# A nanobody interface on a DUF3006 protein

The surface covered by the starting nanobody has two parts: a group of strands and loops rich in charged side chains, and a helical stretch near the C-terminus that exposes aromatic and aliphatic ones. It belongs to a DUF3006 domain-containing protein from Tissierellia, and the sequence used may represent a single domain. All structures here come from modelling, and every effect on binding is a prediction drawn from those models, not a measurement.

Target sequence: MRGIIDRFEGNKVLLEVGKEGILIFDKELFPKNVKEGDVVEYIDGSFVVDEKETKERNQYINNLFKSLIDKEK

Starting nanobody: QVQLVESGGGLVQPGGSLRLSCAASGFITRIYVMGWFRQDPGKEREFVAALLSSGDRIAYADSVKGRFTISRDNAKNTLYLQMNNPKPEDTAVYYCARYDVTWTGGRVTATLYWGQGTQVTVSS

Residues are numbered sequentially along each chain, without an antibody numbering scheme. At the outset, the binder's CDR1 lies by target Asp6 and Arg7, while CDR2 and the framework cover the helical face around target Phe65, Leu68 and Ile69. CDR3 spans both parts. Every change is made in the binder, and each variant is built from and compared with the best design so far, called the reference.

## The charged strands and neighbouring helix

The first variant is Arg30Lys + Arg57Gln + Val101Leu. In the starting design, Arg30 hydrogen-bonds through the backbone to target Asp6 and lies against target Arg7, binder Arg57 rests on target Phe65, and Val101 meets target Tyr60 and Ile61. The modelled interaction gets weaker, and the starting design remains the reference. No reliable binding arrangement emerges, so the loss cannot be traced to a particular contact.

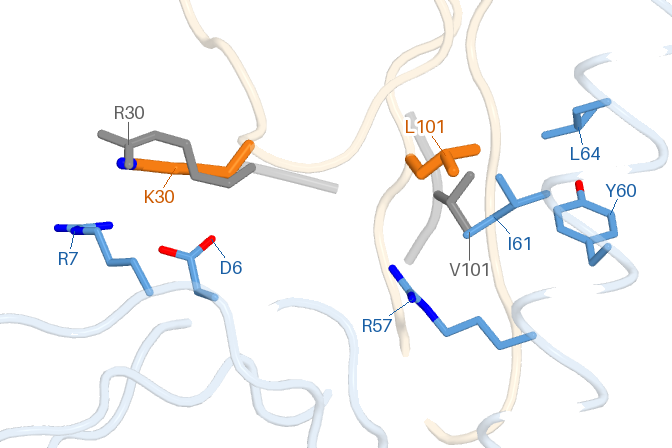
Val101Leu and Arg30Lys are shown with target Asp6, Arg7, Tyr60 and Ile61, with old side chains in gray, new ones in orange and target residues in blue. Only one of the repeated predictions is pictured each time, with dashes for its possible hydrogen bonds; the text counts only contacts that most of the models share.

Thr29Arg + Thr102Tyr + Thr109Gly replaces three marginal threonines: Thr29 grazes target Asp6 and Glu16, Thr102 target Glu16, and Thr109 target Tyr60. This combination strengthens the modelled interaction and becomes the reference. Arg29 forms a salt bridge with target Glu16 and a hydrogen bond to the backbone of target Lys19, against which Tyr102 now lies. Binder Arg30 also gains a salt bridge to target Glu36. Pairing long, positive side chains with exposed carboxylates plausibly helps, although no change is tested alone.

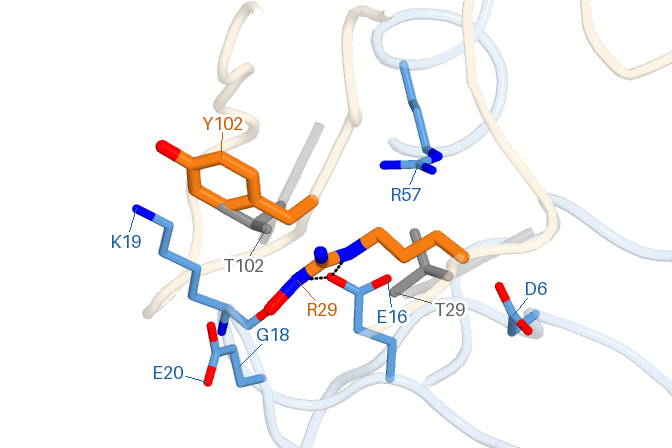
Thr29Arg and Thr102Tyr are shown with target Asp6, Glu16 and Lys19.

Val101Trp + Gly109Glu alters two CDR3 positions, the valine seated on target Tyr60 and Ile61 and the glycine just brushing that tyrosine. The result is a weaker modelled interaction, and neither change is kept. Trp101 reaches target Ile4, Arg57 and Ile61 but leaves Tyr60, while binder Trp103 loses target Glu53. The large indole may displace the loop, and Glu109 adds a charge with no evident partner.

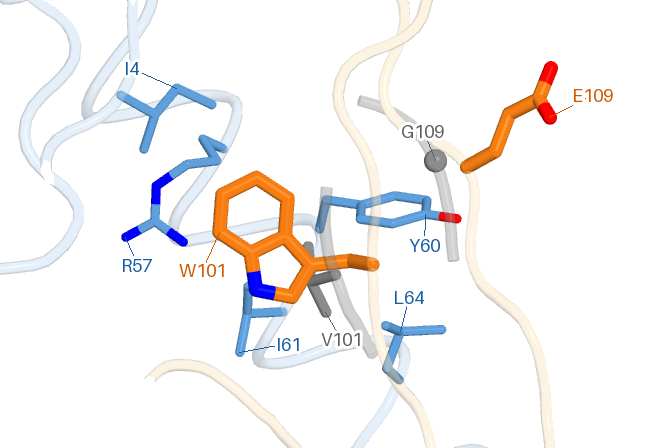
Val101Trp and Gly109Glu are shown with target Ile4, Arg57, Tyr60 and Ile61.

In Ala97Ser + Tyr102Gly, the alanine has only slight contact with target Leu68, whereas the tyrosine lies along target Lys19. The modelled interaction is essentially unchanged, and the reference stands. Ser97 remains peripheral and Gly102 gives up the lysine contact, which suggests that the aromatic ring contributes little, unless small adjustments elsewhere compensate.

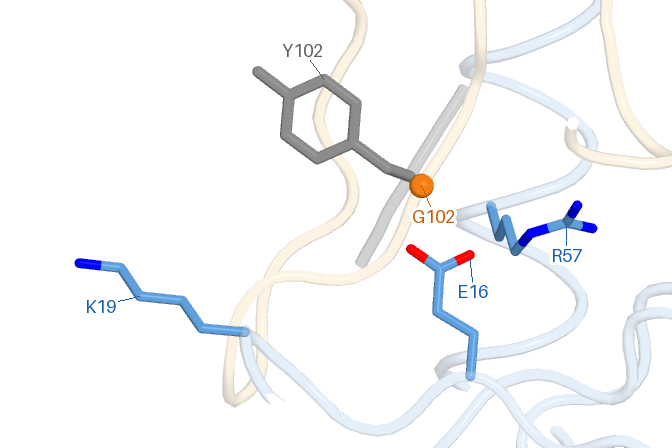
Tyr102Gly is shown with target Glu16, Lys19 and Arg57.

Next comes Ile31Leu + Met34Ile + Gly109Asp. Ile31 contacts target Glu36 and Arg57, while Met34 and Gly109 only skim target Leu68 and Tyr60, respectively. The modelled interaction weakens, so the variant is set aside. Leu31 keeps just a faint contact with target Arg57, the salt bridge from binder Arg30 to target Glu36 disappears, and Val101 leaves target Tyr60. Altered branching at position 31 may reposition CDR1, but this is also the second weaker variant with an acid at 109.

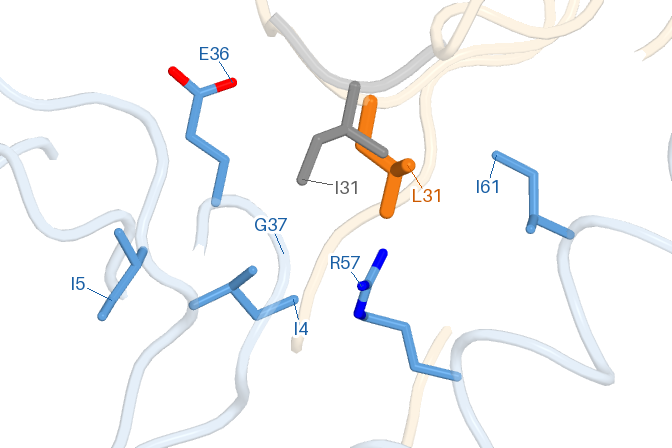
Ile31Leu is shown with target Ile4, Glu36, Arg57 and Ile61.

## CDR3 between strands and helix

Tyr99Ser + Trp103Ile removes two aromatic rings. Tyr99 covers target Leu64 and Leu68, and Trp103 sits among target Arg2, Ile4, Val39 and Glu53. Here the modelled interaction becomes much weaker, and the reference is retained. The model finds no dependable placement for the binder. Loss of buried surface is a likely cause, though the two sites cannot be separated.

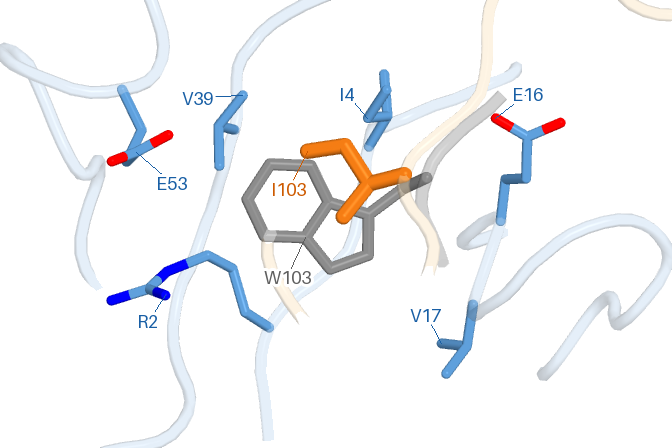
Trp103Ile is shown with target Arg2, Ile4, Val39 and Glu53.

Trp103Tyr + Val108His changes the same tryptophan together with a valine that touches target Arg57 and Tyr60. A stronger modelled interaction follows, making this the new reference. Tyr103 retains target Arg2, Ile4 and Glu53 and adds a hydrogen bond to Arg2. His108 lies against target Glu56, Arg57 and Tyr60 and hydrogen-bonds to both the side chain and backbone of Glu53. Binder Ala110 gains a backbone hydrogen bond to target Tyr60. Rings bearing polar groups seem suited to this mixture of hydrocarbon and charge.

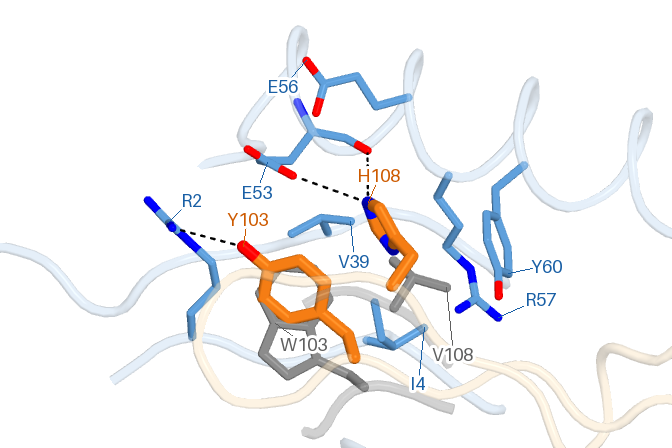
Trp103Tyr and Val108His are shown with target Arg2, Ile4, Glu53, Arg57 and Tyr60.

## Contacts across the three loops

Arg29Ala + Ile31Pro + Leu52Gly + Gly109Val involves all three loops. Arg29 holds the salt bridge to target Glu16, Ile31 touches target Glu36, Leu52 rests on target Phe65, and Gly109 sits at the edge of target Tyr60. The modelled interaction weakens sharply, and the changes are dropped. No trustworthy complex is obtained. Removing a charge pair and a hydrophobic contact could account for this, as could a proline constraining CDR1.

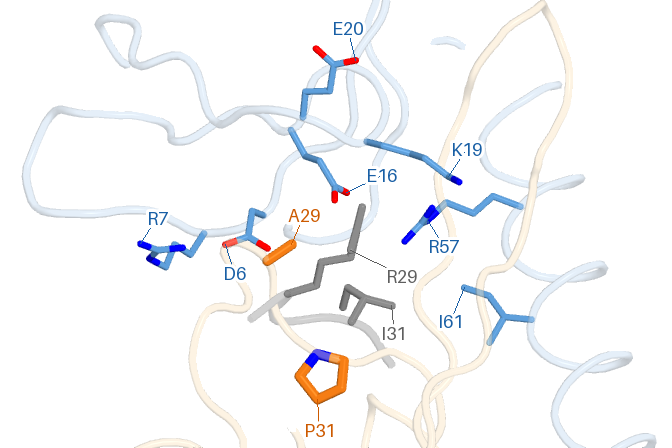
Arg29Ala and Ile31Pro are shown with target Asp6, Arg7, Glu16 and Lys19.

The following variant is Ile28Thr + Leu52Glu + Ser54Val + Thr111Leu. Ile28 makes a backbone hydrogen bond to target Arg7 and Leu52 contacts target Phe65, while Ser54 has no stable partner and Thr111 grazes target Lys19. The modelled interaction gets stronger, and all four changes enter the reference. Thr28 preserves the backbone bond, Glu52 lies against target Ile61 and Phe65, and Val54 reaches target Glu36. Leu111 stays marginal. Binder Ile31 gains a backbone hydrogen bond to target Asp6, although Phe27 loses target Glu20 and Ile22. Broader CDR2 coverage may help, with the glutamate presumably using its methylene groups against the hydrophobic face.

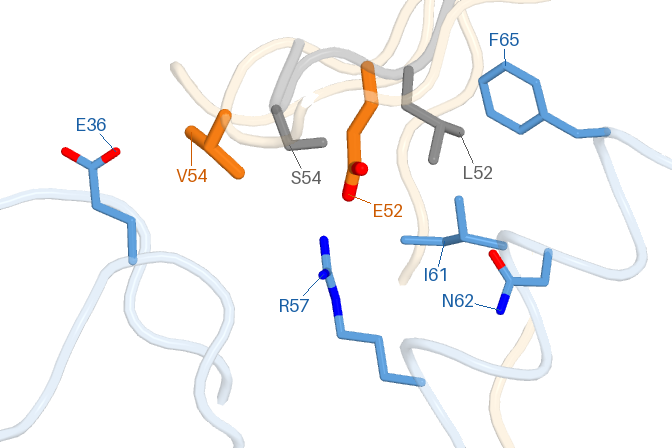
Leu52Glu and Ser54Val are shown with target Glu36, Ile61 and Phe65.

Arg29His + Ala50Pro + Leu51Ala + His108Phe replaces the partners of target Glu16 and Glu53, at positions 29 and 108, along with two CDR2 residues by target Phe65, Ala50 in contact and Leu51 only faintly so. A much weaker modelled interaction leaves the reference in place. His29 loses the salt bridge and the bonds to the backbone of target Gly18 and Lys19. Phe108 occupies much the same site as histidine but cannot supply its hydrogen bonds. Pro50 still meets target Phe65, and Ala51 has no stable contact. The missing polar interactions offer the simplest explanation.

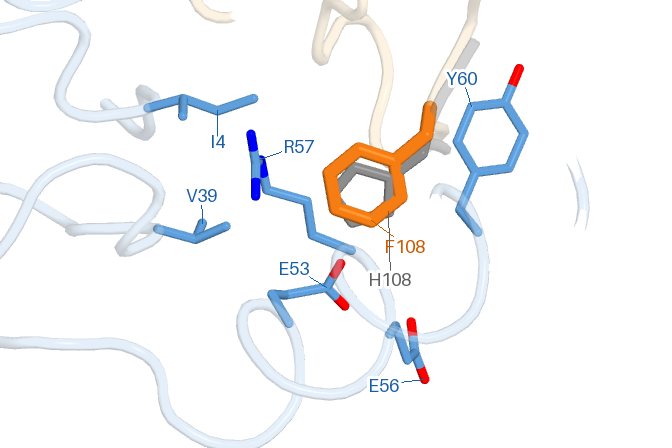
His108Phe is shown with target Val39, Glu53, Glu56, Arg57 and Tyr60.

In Arg30Leu + Ile58Phe, the arginine has a backbone hydrogen bond to target Asp6 and lies against target Arg7 despite their like charges, while the isoleucine only brushes target Phe65. The modelled interaction is greatly weakened, and the pair is discarded. Leu30 merely grazes target Glu16, and Phe58 remains peripheral. Binder Thr28 and Ile31 also lose their backbone bonds to target Arg7 and Asp6, suggesting that CDR1 has slipped from the strand.

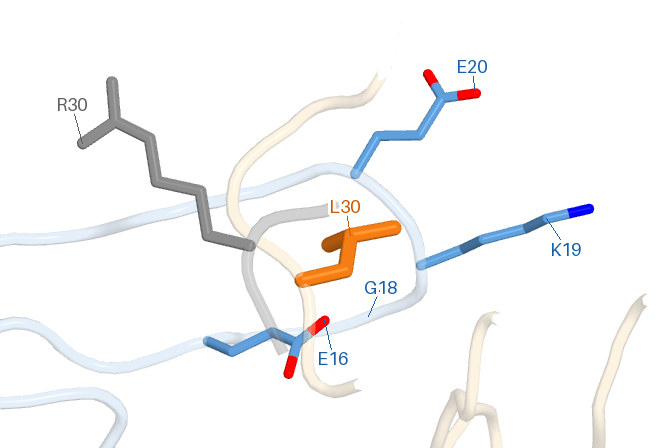
Arg30Leu is shown with target Glu16, Gly18, Lys19 and Glu20, with the old binder laid onto the new pose.

## The strand-facing parts of CDR3 and CDR1

Tyr103Gly alone removes the ring lying on target Arg2, Ile4 and Glu53. This weakens the modelled interaction markedly, so tyrosine stays. Gly103 makes almost no contact, and binder Thr104 moves onto target Arg2 and Ile4, while His108 loses its hydrogen bonds to target Glu53. The ring therefore appears both to fill its own site and to position the rest of the loop.

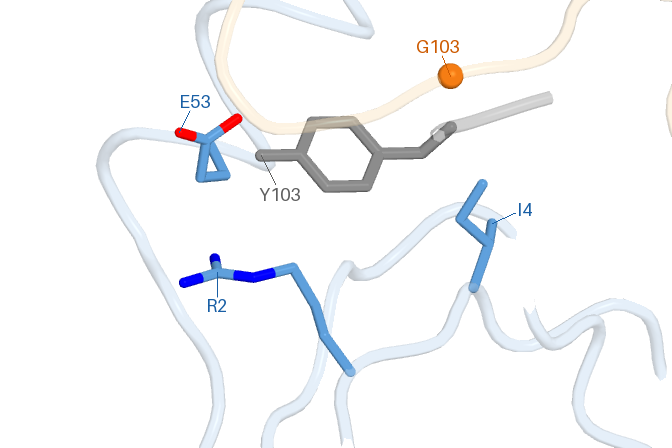
Tyr103Gly is shown with target Arg2, Ile4 and Glu53.

Arg30Asn puts a shorter, neutral side chain in place of the arginine beside target Asp6 and Arg7. The modelled interaction comes out weaker, and the change is not adopted. Asn30 keeps the backbone bond to target Asp6, adds bonds to that residue's backbone and to target Glu36, and removes the like-charge pairing. In CDR2, however, Glu52 loses target Ile61 and binder Arg57 loses target Asn62. The local contacts do not explain the decline.

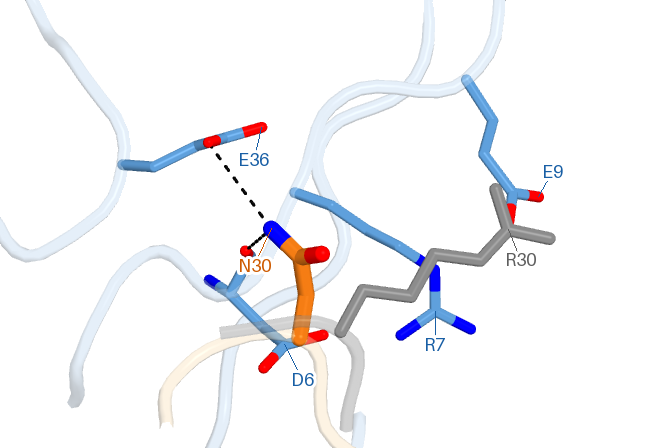
Arg30Asn is shown with target Asp6, Arg7, Glu9 and Glu36.

Arg29Lys + Ala59Ile + Tyr99Ser + Gly109Thr changes the salt-bridge partner of target Glu16, an alanine against target Phe65 and Ile69, a tyrosine on target Leu64, and the glycine near target Tyr60. The modelled interaction is far weaker, and the reference holds. The binder's position is too uncertain to assign contacts. Both variants containing Tyr99Ser end this way, which casts suspicion on that change without isolating it.

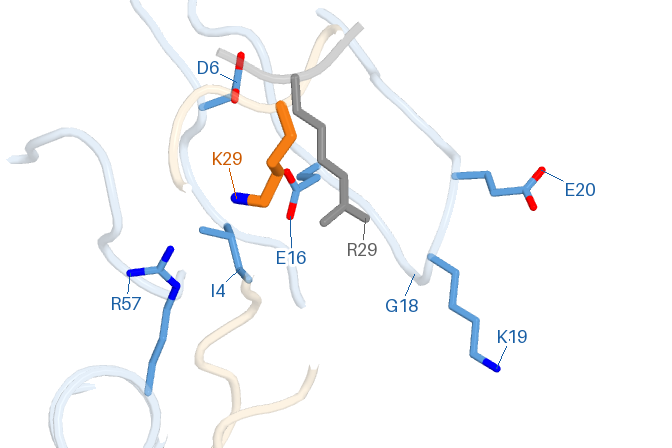
Arg29Lys is shown with target Asp6, Glu16, Gly18 and Lys19, with the variant laid onto the earlier design's pose.

Thr104Ser removes one methyl group from a residue in faint contact with target Gly18 and Lys19. The modelled interaction strengthens, and the serine is carried into the reference. Ser104 now sits against target Gly18, although binder Arg57 loses target Asn62. An unbranched side chain probably lets CDR3 approach the target loop more closely.

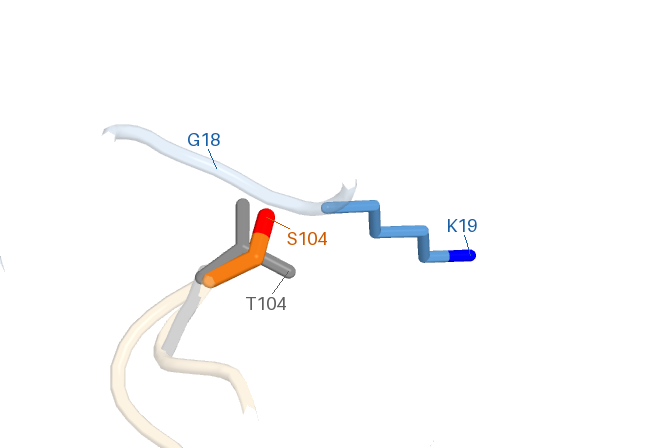
Thr104Ser is shown with target Gly18 and Lys19.

Arg30Asn is then made in the Ser104 background, where the arginine still has its backbone bond to target Asp6 and its contact with target Arg7. The modelled interaction becomes much weaker, and arginine is retained. Asn30 keeps both contacts, but the bond to target Glu36 seen earlier is absent. Binder Arg29 loses its bond to the backbone of target Gly18, and Ala50 leaves target Phe65. Arg30 may help set the orientation of the whole binder, an effect its own contacts do not reveal.

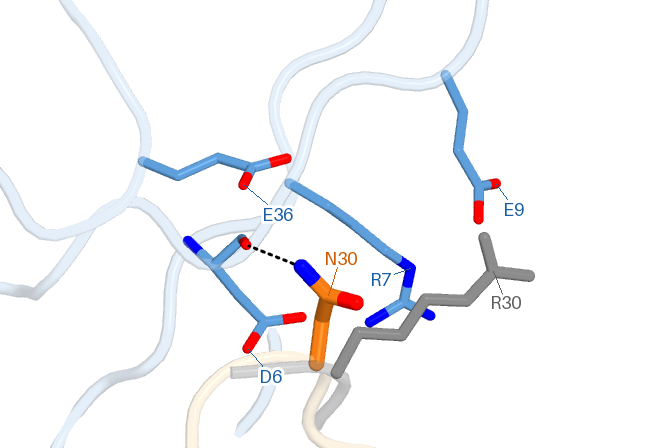
Arg30Asn is shown with target Asp6, Arg7, Glu9 and Glu36.

## The assembled interface

The best design overall is the reference established by Thr104Ser. It carries Ile28Thr + Thr29Arg + Leu52Glu + Ser54Val + Thr102Tyr + Trp103Tyr + Thr104Ser + Val108His + Thr109Gly + Thr111Leu. Its modelled interaction is much stronger than that of the starting nanobody, and its interface is predicted with confidence.

Final nanobody: QVQLVESGGGLVQPGGSLRLSCAASGFTRRIYVMGWFRQDPGKEREFVAALESVGDRIAYADSVKGRFTISRDNAKNTLYLQMNNPKPEDTAVYYCARYDVYYSGGRHGALLYWGQGTQVTVSS

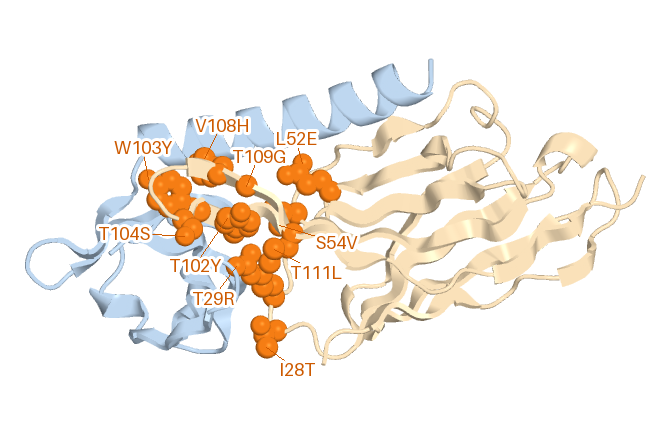
The whole final complex is shown with the target in pale blue, the binder in pale orange, and side chains that differ from the start as orange spheres.

The predictions favor a CDR1 held by backbone hydrogen bonds to target Asp6 and Arg7, with arginine at binder position 29 to engage target Glu16 and arginine at 30 despite the neighbouring positive charge. In CDR3, they favor tyrosine at 103 over target Arg2 and Ile4, a small serine at 104 against target Gly18, and a hydrogen-bonding histidine at 108 beside target Glu53. Binder Tyr99, Val101, the CDR2 residues and framework Phe37 and Phe47 supply largely nonpolar cover for the helical face from target Tyr60 to Ile69, while position 102 appears tolerant.

The clearest changes to avoid, each tested alone, are removal of the ring at 103 and asparagine at 30. Evidence from combined changes also argues, less firmly, against replacing Arg29, Ile31, Tyr99 or His108, enlarging Val101, or placing an acid at 109.